The target is a DUF3887 domain-containing protein from Planktothricoides, or possibly one domain of it. The binding site runs across a set of strands and their connecting loops, flanked by helices. The binder is a helical minibinder of 65 residues.

Target sequence: MKTSISLCLFGSLVFGTAIPAYAQAYSDVAYPEILAQSQTSEAIAQELIRLMAEGDFETAATKYDAEQKVTAENLEAEWSKFIQQNGDFKQQVEIRENLGNAVVITCEFEKQTIDLIVVLNEANEVISLNLPEN

Starting binder: SEALKARIRVDLAGKNEAEIREILQVSLRQNLDALKAAGAGAGEINRRMNPFTIAFLEVYREMQQ

A model of the two together, with the target as the first chain:
């Protein structure tokens, strides 16, 4: 059993050490649920970036956690600003890291290659897309 | 920030990949729950989650050397 051990921005994970008190099992092998999420999270992250690059912000917004109430207009504004600074999107180059809930995808833009970070919750809904500022 | 990375280094020291993924998952859940409870909207969630996620990934990369 892997526990959903409590931690938050002000919990022990960020500012302290938090080994789950019940966490006997995950010291032995990777948990199938976490590994399965990582494969699904890759597909969702890649699709999110593709939708943004195609200008389908309506569909992109549907990938987000509904409680956050992300709108297509919000996504379009952020993406347009990012493209204005970095040039047009060209391609996804590779998945640089996948930690299950955070997927880092190296993307080529006209002006430079930039790592975009997609963060997902346990239900594989997007909670943030990091578009690095220049 | 360097202070945040220093704390994350302590938390990740000696952890294997599965443990690191679990620590990230739990931390993201807790941070998200706290932000929602405080009434944060999507923009604020994005701005608040990014520094933590970036610091976490930077420490993870250091460990992969």
């Amino acid at each position: 059993m892997k526990t959903s051990i409590s931690l938050c921005l002000f919990g022990s994970l960020v500012f302290g050490t938090a080994i789950p008190a019940y966490a006997q099992a995950y010291s032995d092998v990777a948990y199938p649920e976490i590994l399965a999420q990582s494969q699904t999270s890759e597909a969702i992250a890649q699709e999110l970036i593709r939708l943004m690059a195609e200008g389908d912000f309506e569909t992109a917004a549907t990938k987000y956690d509904a409680e956050q109430k992300v709108t297509a207009e919000n996504l379009e504004a952020e993406w347009s600003k990012f493209i204005q600074q970095n040039g047009d999107f060209k391609q996804q180059v590779e998945i640089r890291e996948n930690l299950g809930n955070a997927v880092v995808i190296t993307c080529e833009f006209e002006k430079q290659t930039i790592d975009l970070i997609v963060v997902l919750n346990e239900a594989n809904e997007v909670i943030s897309l990091n578009l690095p500022e220049n | 920030s360097e202070a945040l990375k220093a704390r994350i280094r302590v938390d990740l020291a000696g952890k294997n990949e599965a443990e690191i993924r679990e620590i990230l998952q739990v931390s993201l859940r807790q941070n998200l729950d706290a932000l929602k409870a405080a009434g944060a909207g999507a923009g604020e969630i994005n701005r608040r989650m990014n520094p933590f996620t970036i610091a976490f990934l930077e420490v993870y990369r250091e460990m992969q050397q």

The structures and effects described here all come from a computational model and have not been checked by experiment. Each mutant changes the binder and is compared with the working design, the best so far, which begins as the starting sequence.

## Mutant 1: R21E

R21, in the binder's second helix, rests on target I34 and L99 and hydrogen-bonds to target S38 and the backbone of N98. Where does the R21E mutant land relative to the working design?

Prediction: Far below it. The model cannot place the binder reliably. Glutamate is shorter, oppositely charged and unable to donate arginine's hydrogen bonds, which may be more than this design can absorb.

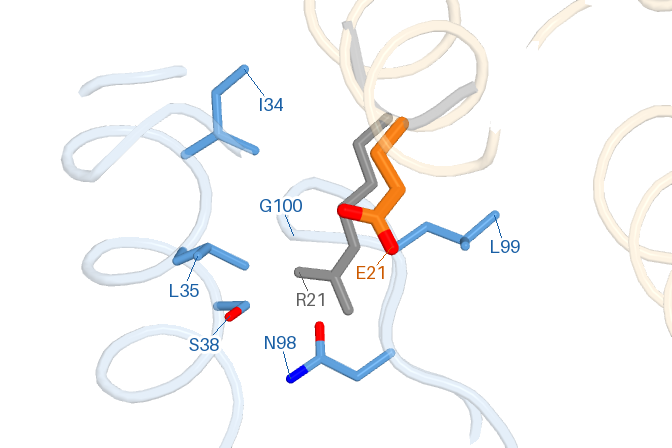
R21E laid onto the earlier pose near target I34, S38, N98 and L99, with the old side chain gray, the new one orange and target residues blue. Dashes in these pictures mark polar contacts in a single prediction; the text counts only contacts that most of the models share.

## Mutant 2: E17Q

Binder E17, in the same helix, only grazes target N98 and L99. With E17Q, is predicted binding tightened or loosened?

Prediction: Greatly loosened, by the look of it. No dependable pose emerges. Glutamine keeps the shape and removes the charge, but such faint contacts do not explain the loss.

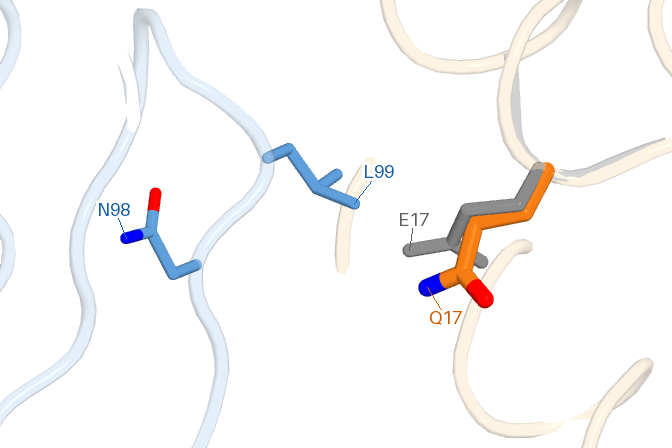
E17Q laid onto the earlier pose, beside target N98 and L99.

## Mutant 3: R21G

Does R21G, which removes the side chain that meets target I34, S38, N98 and L99, make this a weaker binder in the model?

Prediction: Yes, much weaker. The binder's placement becomes uncertain. Glycine offers nothing to pack with and may also destabilize the helix.

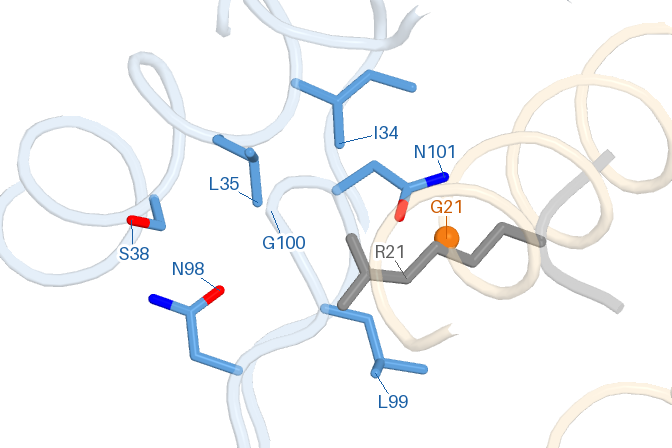
R21G near target I34, S38, N98 and L99.

## Mutant 4: V26E

Binder V26, in the second helix, has no lasting contact with the target. Where does V26E land relative to the working design?

Prediction: Far below it. The glutamate lies against target Y22, but also near the negative charge of target E122. Binder F52 gains contact with target L13, while binder N46 loses its contact with target S128 and its hydrogen bond to the L129 backbone. Repulsion and these losses plausibly outweigh the gains.

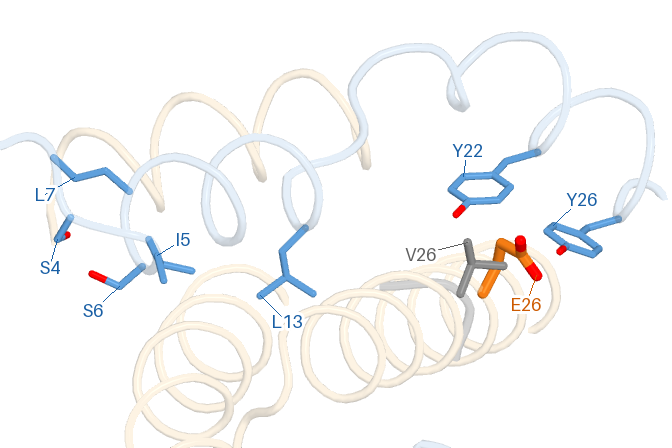
V26E with target residues including L7, L13, Y22 and Y26.

## Mutant 5: I23H

Binder I23, also in the second helix, makes no regular target contact. With I23H, is modelled binding tightened or loosened?

Prediction: Seemingly neither. Histidine finds no steady partner either. The pose shifts and binder Q25 loses its hydrogen bond to target N101, apparently at little cost.

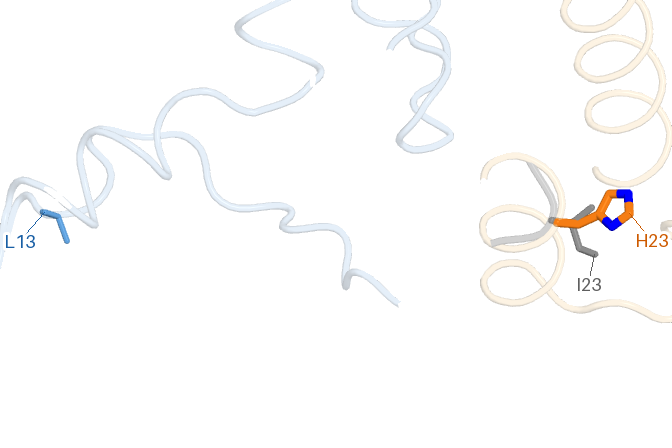
I23H near target L13.

## Mutant 6: F56M

F56, in the binder's third helix, sits against target L99. Does F56M weaken predicted binding?

Prediction: Yes, severely. The model settles on no trustworthy pose. Methionine is hydrophobic too, so the ring's broad, rigid surface may be what suits this leucine.

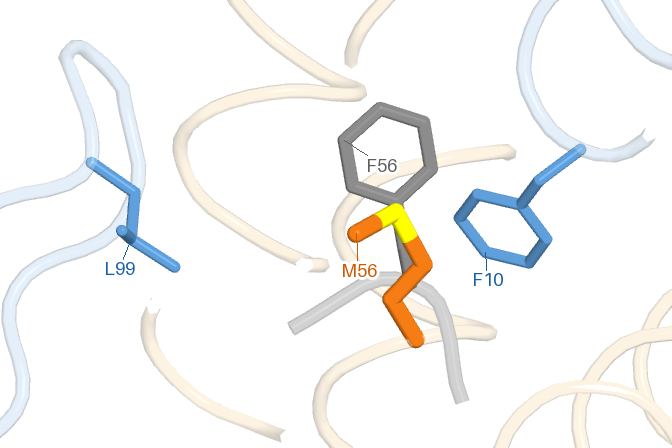
F56M beside target F10 and L99.

## Mutant 7: S27L

Binder S27, in the second helix, has no consistent partner on the target. Where does S27L land relative to the working design?

Prediction: Far below it, with no reliable pose. The contacts offer no explanation, though leucine may need more room than serine leaves.

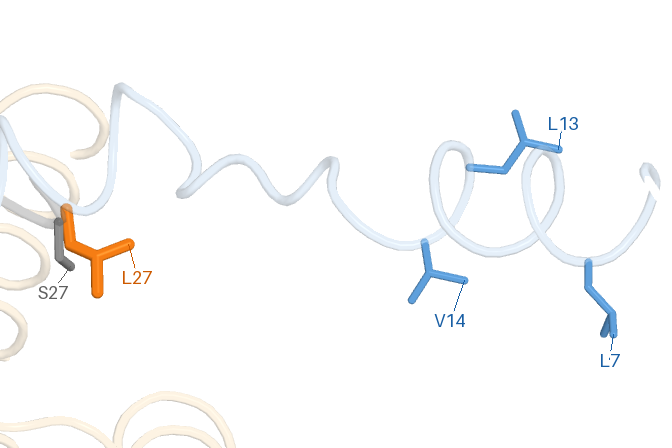
S27L near target L7, L13 and V14.

## Mutant 8: R21M

Binder R21 combines packing on target I34 and L99 with hydrogen bonds to target S38 and N98. With R21M, is computed binding tightened or loosened?

Prediction: Much loosened, it appears, and the pose is in doubt. Methionine resembles arginine's nonpolar stem but lacks its tip, suggesting that packing alone is not enough in this design.

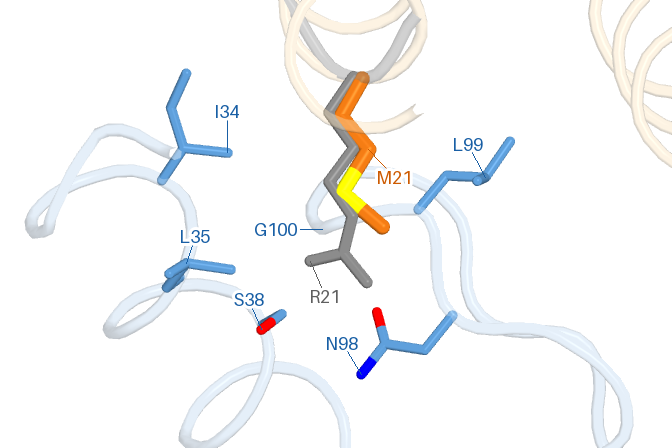
R21M laid onto the earlier pose, near target I34, S38, N98 and L99.

## Mutant 9: S27H

Does S27H, which puts a polar ring where binder S27 makes no steady target contact, weaken binding in the model?

Prediction: Yes, greatly. Again the binder cannot be placed with confidence. Leucine and histidine differ in chemistry but both exceed serine in size, so crowding is a possible common cause.

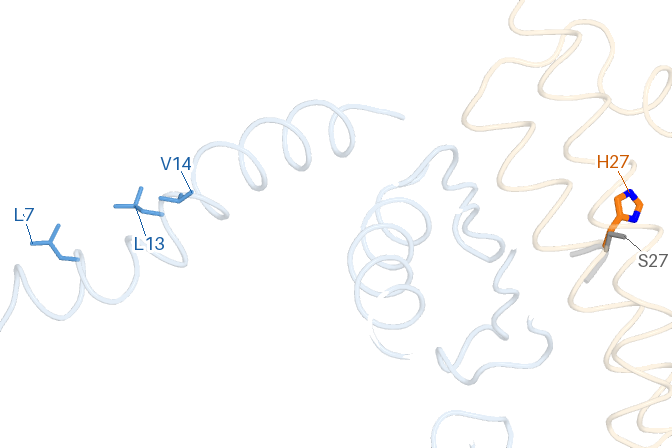
S27H near target L7, L13 and V14.

## Mutant 10: R21I

R21I puts a branched hydrophobic residue in place of the arginine that reaches target I34, S38, N98 and L99. Where does it land relative to the working design?

Prediction: Far below it, without a credible pose. Like the other replacements, isoleucine cannot reproduce arginine's hydrogen bonds, on which the starting design seems to depend.

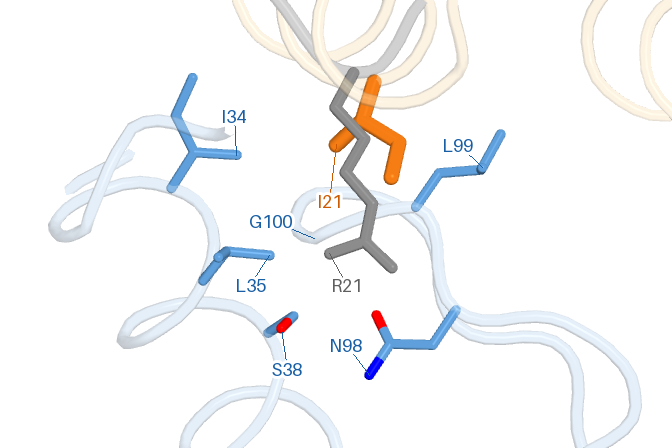
R21I laid onto the earlier pose, near target I34, S38, N98 and L99.

## Mutant 11: M49I

Binder M49, in the third helix, just brushes target I127 and S128. With M49I, is predicted binding tightened or loosened?

Prediction: Greatly tightened, by the look of it. The pose shifts, I49 settles against target V119, and binder L24 gains contact with target N101. A compact, less flexible side chain probably fits this hydrophobic strand surface more snugly. M49I is carried into the working design.

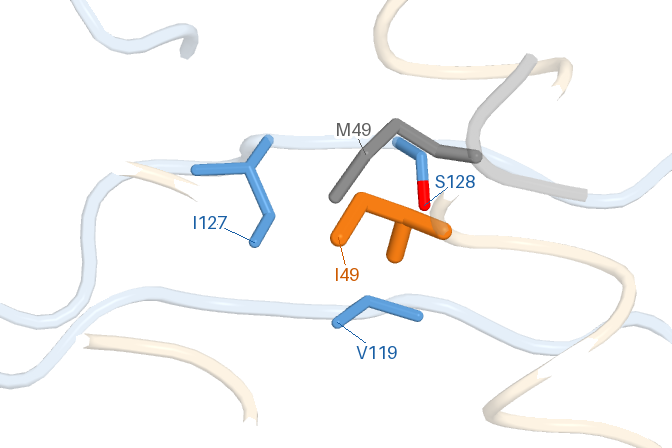
M49I beside target V119, I127 and S128.

## Mutant 12: E17Q

With I49 in place, binder E17 still only skims target N98 and L99. Does E17Q make this version a weaker binder in the model?

Prediction: Yes, weaker. Glutamine keeps the same faint contacts, but the pose moves and binder E19 loses contact with target Y26. Removing the charge has now hurt twice, though the contacts at position 17 do not show why.

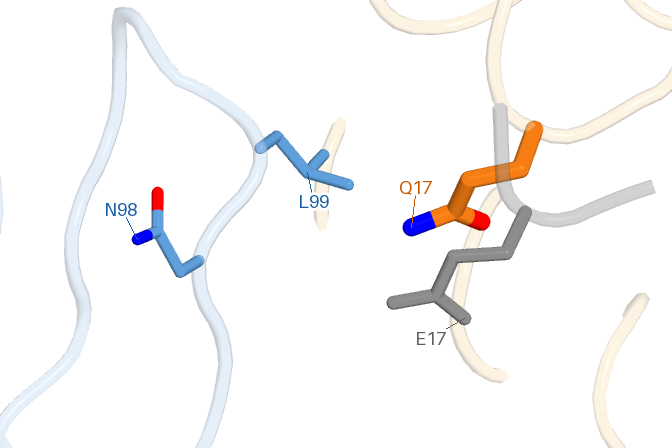
E17Q beside target N98 and L99.

## Mutant 13: R21E

In the M49I design, binder R21 retains its packing on target I34 and L99 and its hydrogen bonds to target S38 and N98. Where does R21E land relative to this working design?

Prediction: Far below it. Glutamate keeps the packing but loses both hydrogen bonds, the likely cost here. In the shifted pose, binder R29 gains a hydrogen bond to target Y22, and binder E19 leaves target Y26.

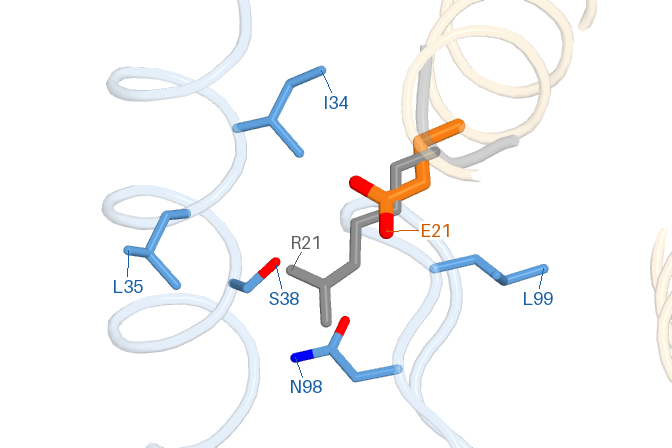
R21E near target I34, S38, N98 and L99.

## Mutant 14: P51A

Binder P51 lies within the third helix and has no sustained target contact. With P51A, is modelled binding tightened or loosened?

Prediction: Tightened, it seems. Alanine has no steady contact either, but the pose shifts and neighboring binder N50 gains a hydrogen bond to the backbone of target L129, while binder E19 loses target Y26. Proline interrupts helical hydrogen bonding, so alanine may give a more regular helix that presents N50 better. P51A joins M49I in the working design.

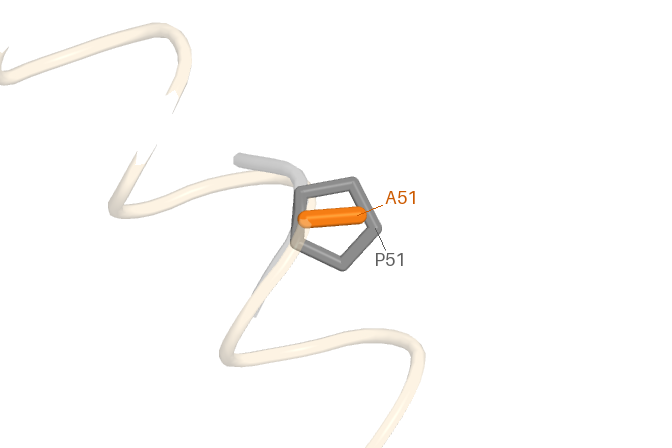
P51A, with no target residue close enough to be drawn.

## Mutant 15: D11P

D11, in the binder's first helix, lightly touches target L7, C8 and L9. Does D11P weaken predicted binding?

Prediction: No, it is about unchanged. The pose moves and proline makes no lasting contact, suggesting that those light touches contribute little. The mutation is not kept.

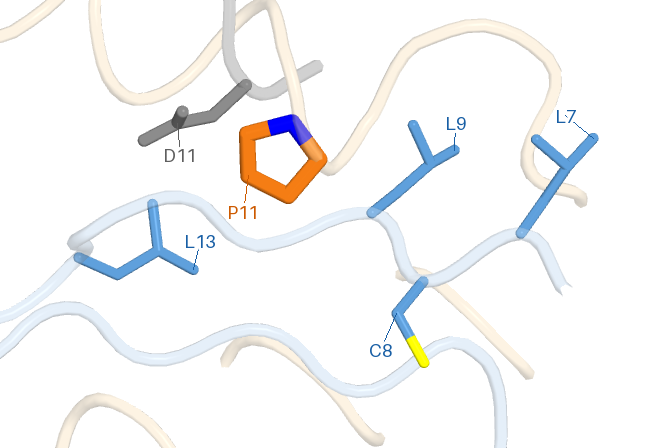
D11P near target L7, C8, L9 and L13.

## Mutant 16: A34V

Binder A34, in the second helix, has no regular partner on the target. Where does A34V land relative to the working design?

Prediction: On par. Valine also stays out of steady contact, so its extra bulk probably has nothing to act on. Alanine remains.

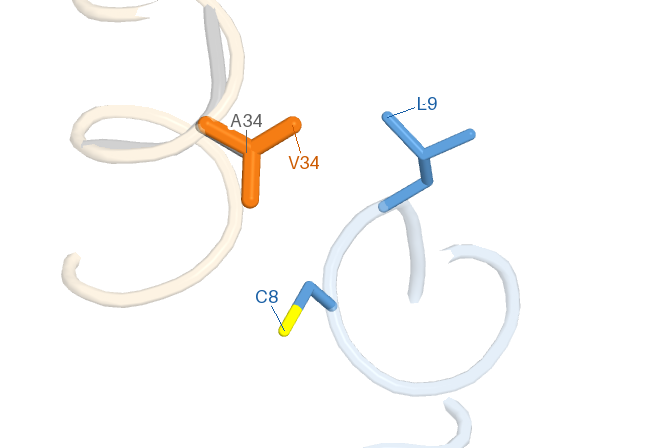
A34V near target C8 and L9, with the old binder laid onto the new pose.

## Mutant 17: A18R

Binder A18, early in the second helix, rests against target Y31. With A18R, is computed binding tightened or loosened?

Prediction: Seemingly neither. The pose shifts and arginine lies against target I34 instead, apparently an even trade. A18 is retained.

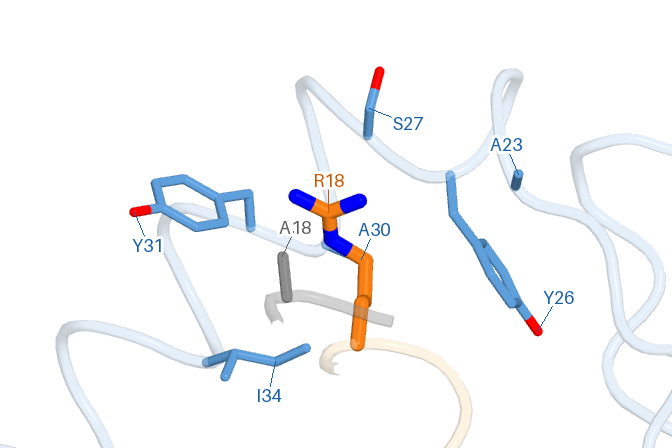
A18R with target residues including Y26, Y31 and I34.

## Mutant 18: R21E

With I49 and A51 both present, binder R21 still packs against target I34 and L99 and hydrogen-bonds to target S38 and N98. Does R21E make this version a weaker binder in the model?

Prediction: No, binding is about the same, although glutamate keeps only the L99 contact. The design differs from the one in which R21E was last tried only by P51A, so a better-seated third helix may make the arginine's bonds dispensable. Nothing is gained, and R21 stays.

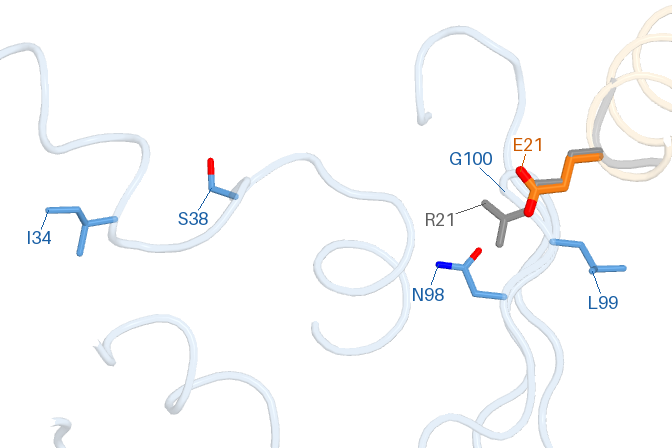
R21E near target I34, S38, N98 and L99.

## Mutant 19: E22S

Binder E22, in the second helix, lies against target Y26. Where does E22S land relative to the working design?

Prediction: On par. In a shifted pose, serine keeps that contact and adds a hydrogen bond to the backbone of target Y26. The bond may merely offset the loss of the longer side chain, and the mutation is not adopted.

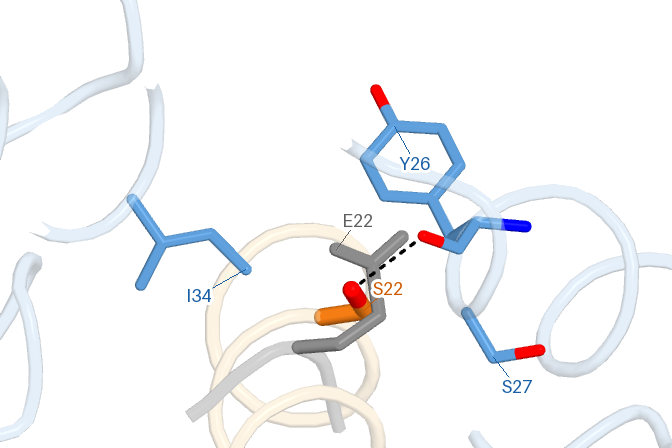
E22S beside target Y26, S27 and I34.

## What the target wants

The best design carries M49I and P51A. It is predicted to bind far better than the starting design, and its interface is modelled with confidence.

Final binder: SEALKARIRVDLAGKNEAEIREILQVSLRQNLDALKAAGAGAGEINRRINAFTIAFLEVYREMQQ

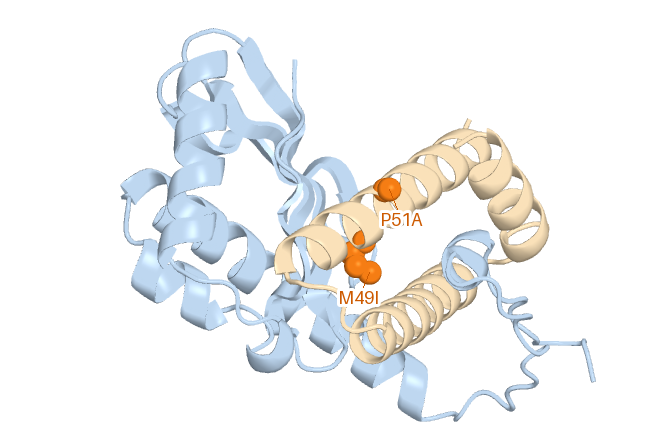
The whole final complex, with the target pale blue, the binder pale orange and the side chains that differ from the start as orange spheres.

The predictions favor a hydrophobic core laid across the target's strands and adjoining loop. Binder L24, F56, L57 and Y60 gather around target L99, while binder L28, L32, I49 and T53 cover target V119 and I127. Isoleucine is preferred to methionine at binder position 49, and an aromatic ring to methionine at 56. Alanine is preferred to proline at 51, probably for the sake of the helix.

Polar contacts border this core. Binder N46 and N50 hydrogen-bond to the backbone of target L129. Binder R29, K36 and R61 form salt bridges with target E122, D65/E67 and E97, respectively, though these were not tested by mutation. Arginine is the safest choice at binder position 21, where it reaches target S38 and N98, although the final design tolerates glutamate.

The predictions argue against glutamate at binder position 26, near target E122, against bulky residues at 27, and against trading E17 for glutamine, though none of these was retested in the final design. The changes tried at binder positions 11, 18, 22, 23 and 34 make little predicted difference.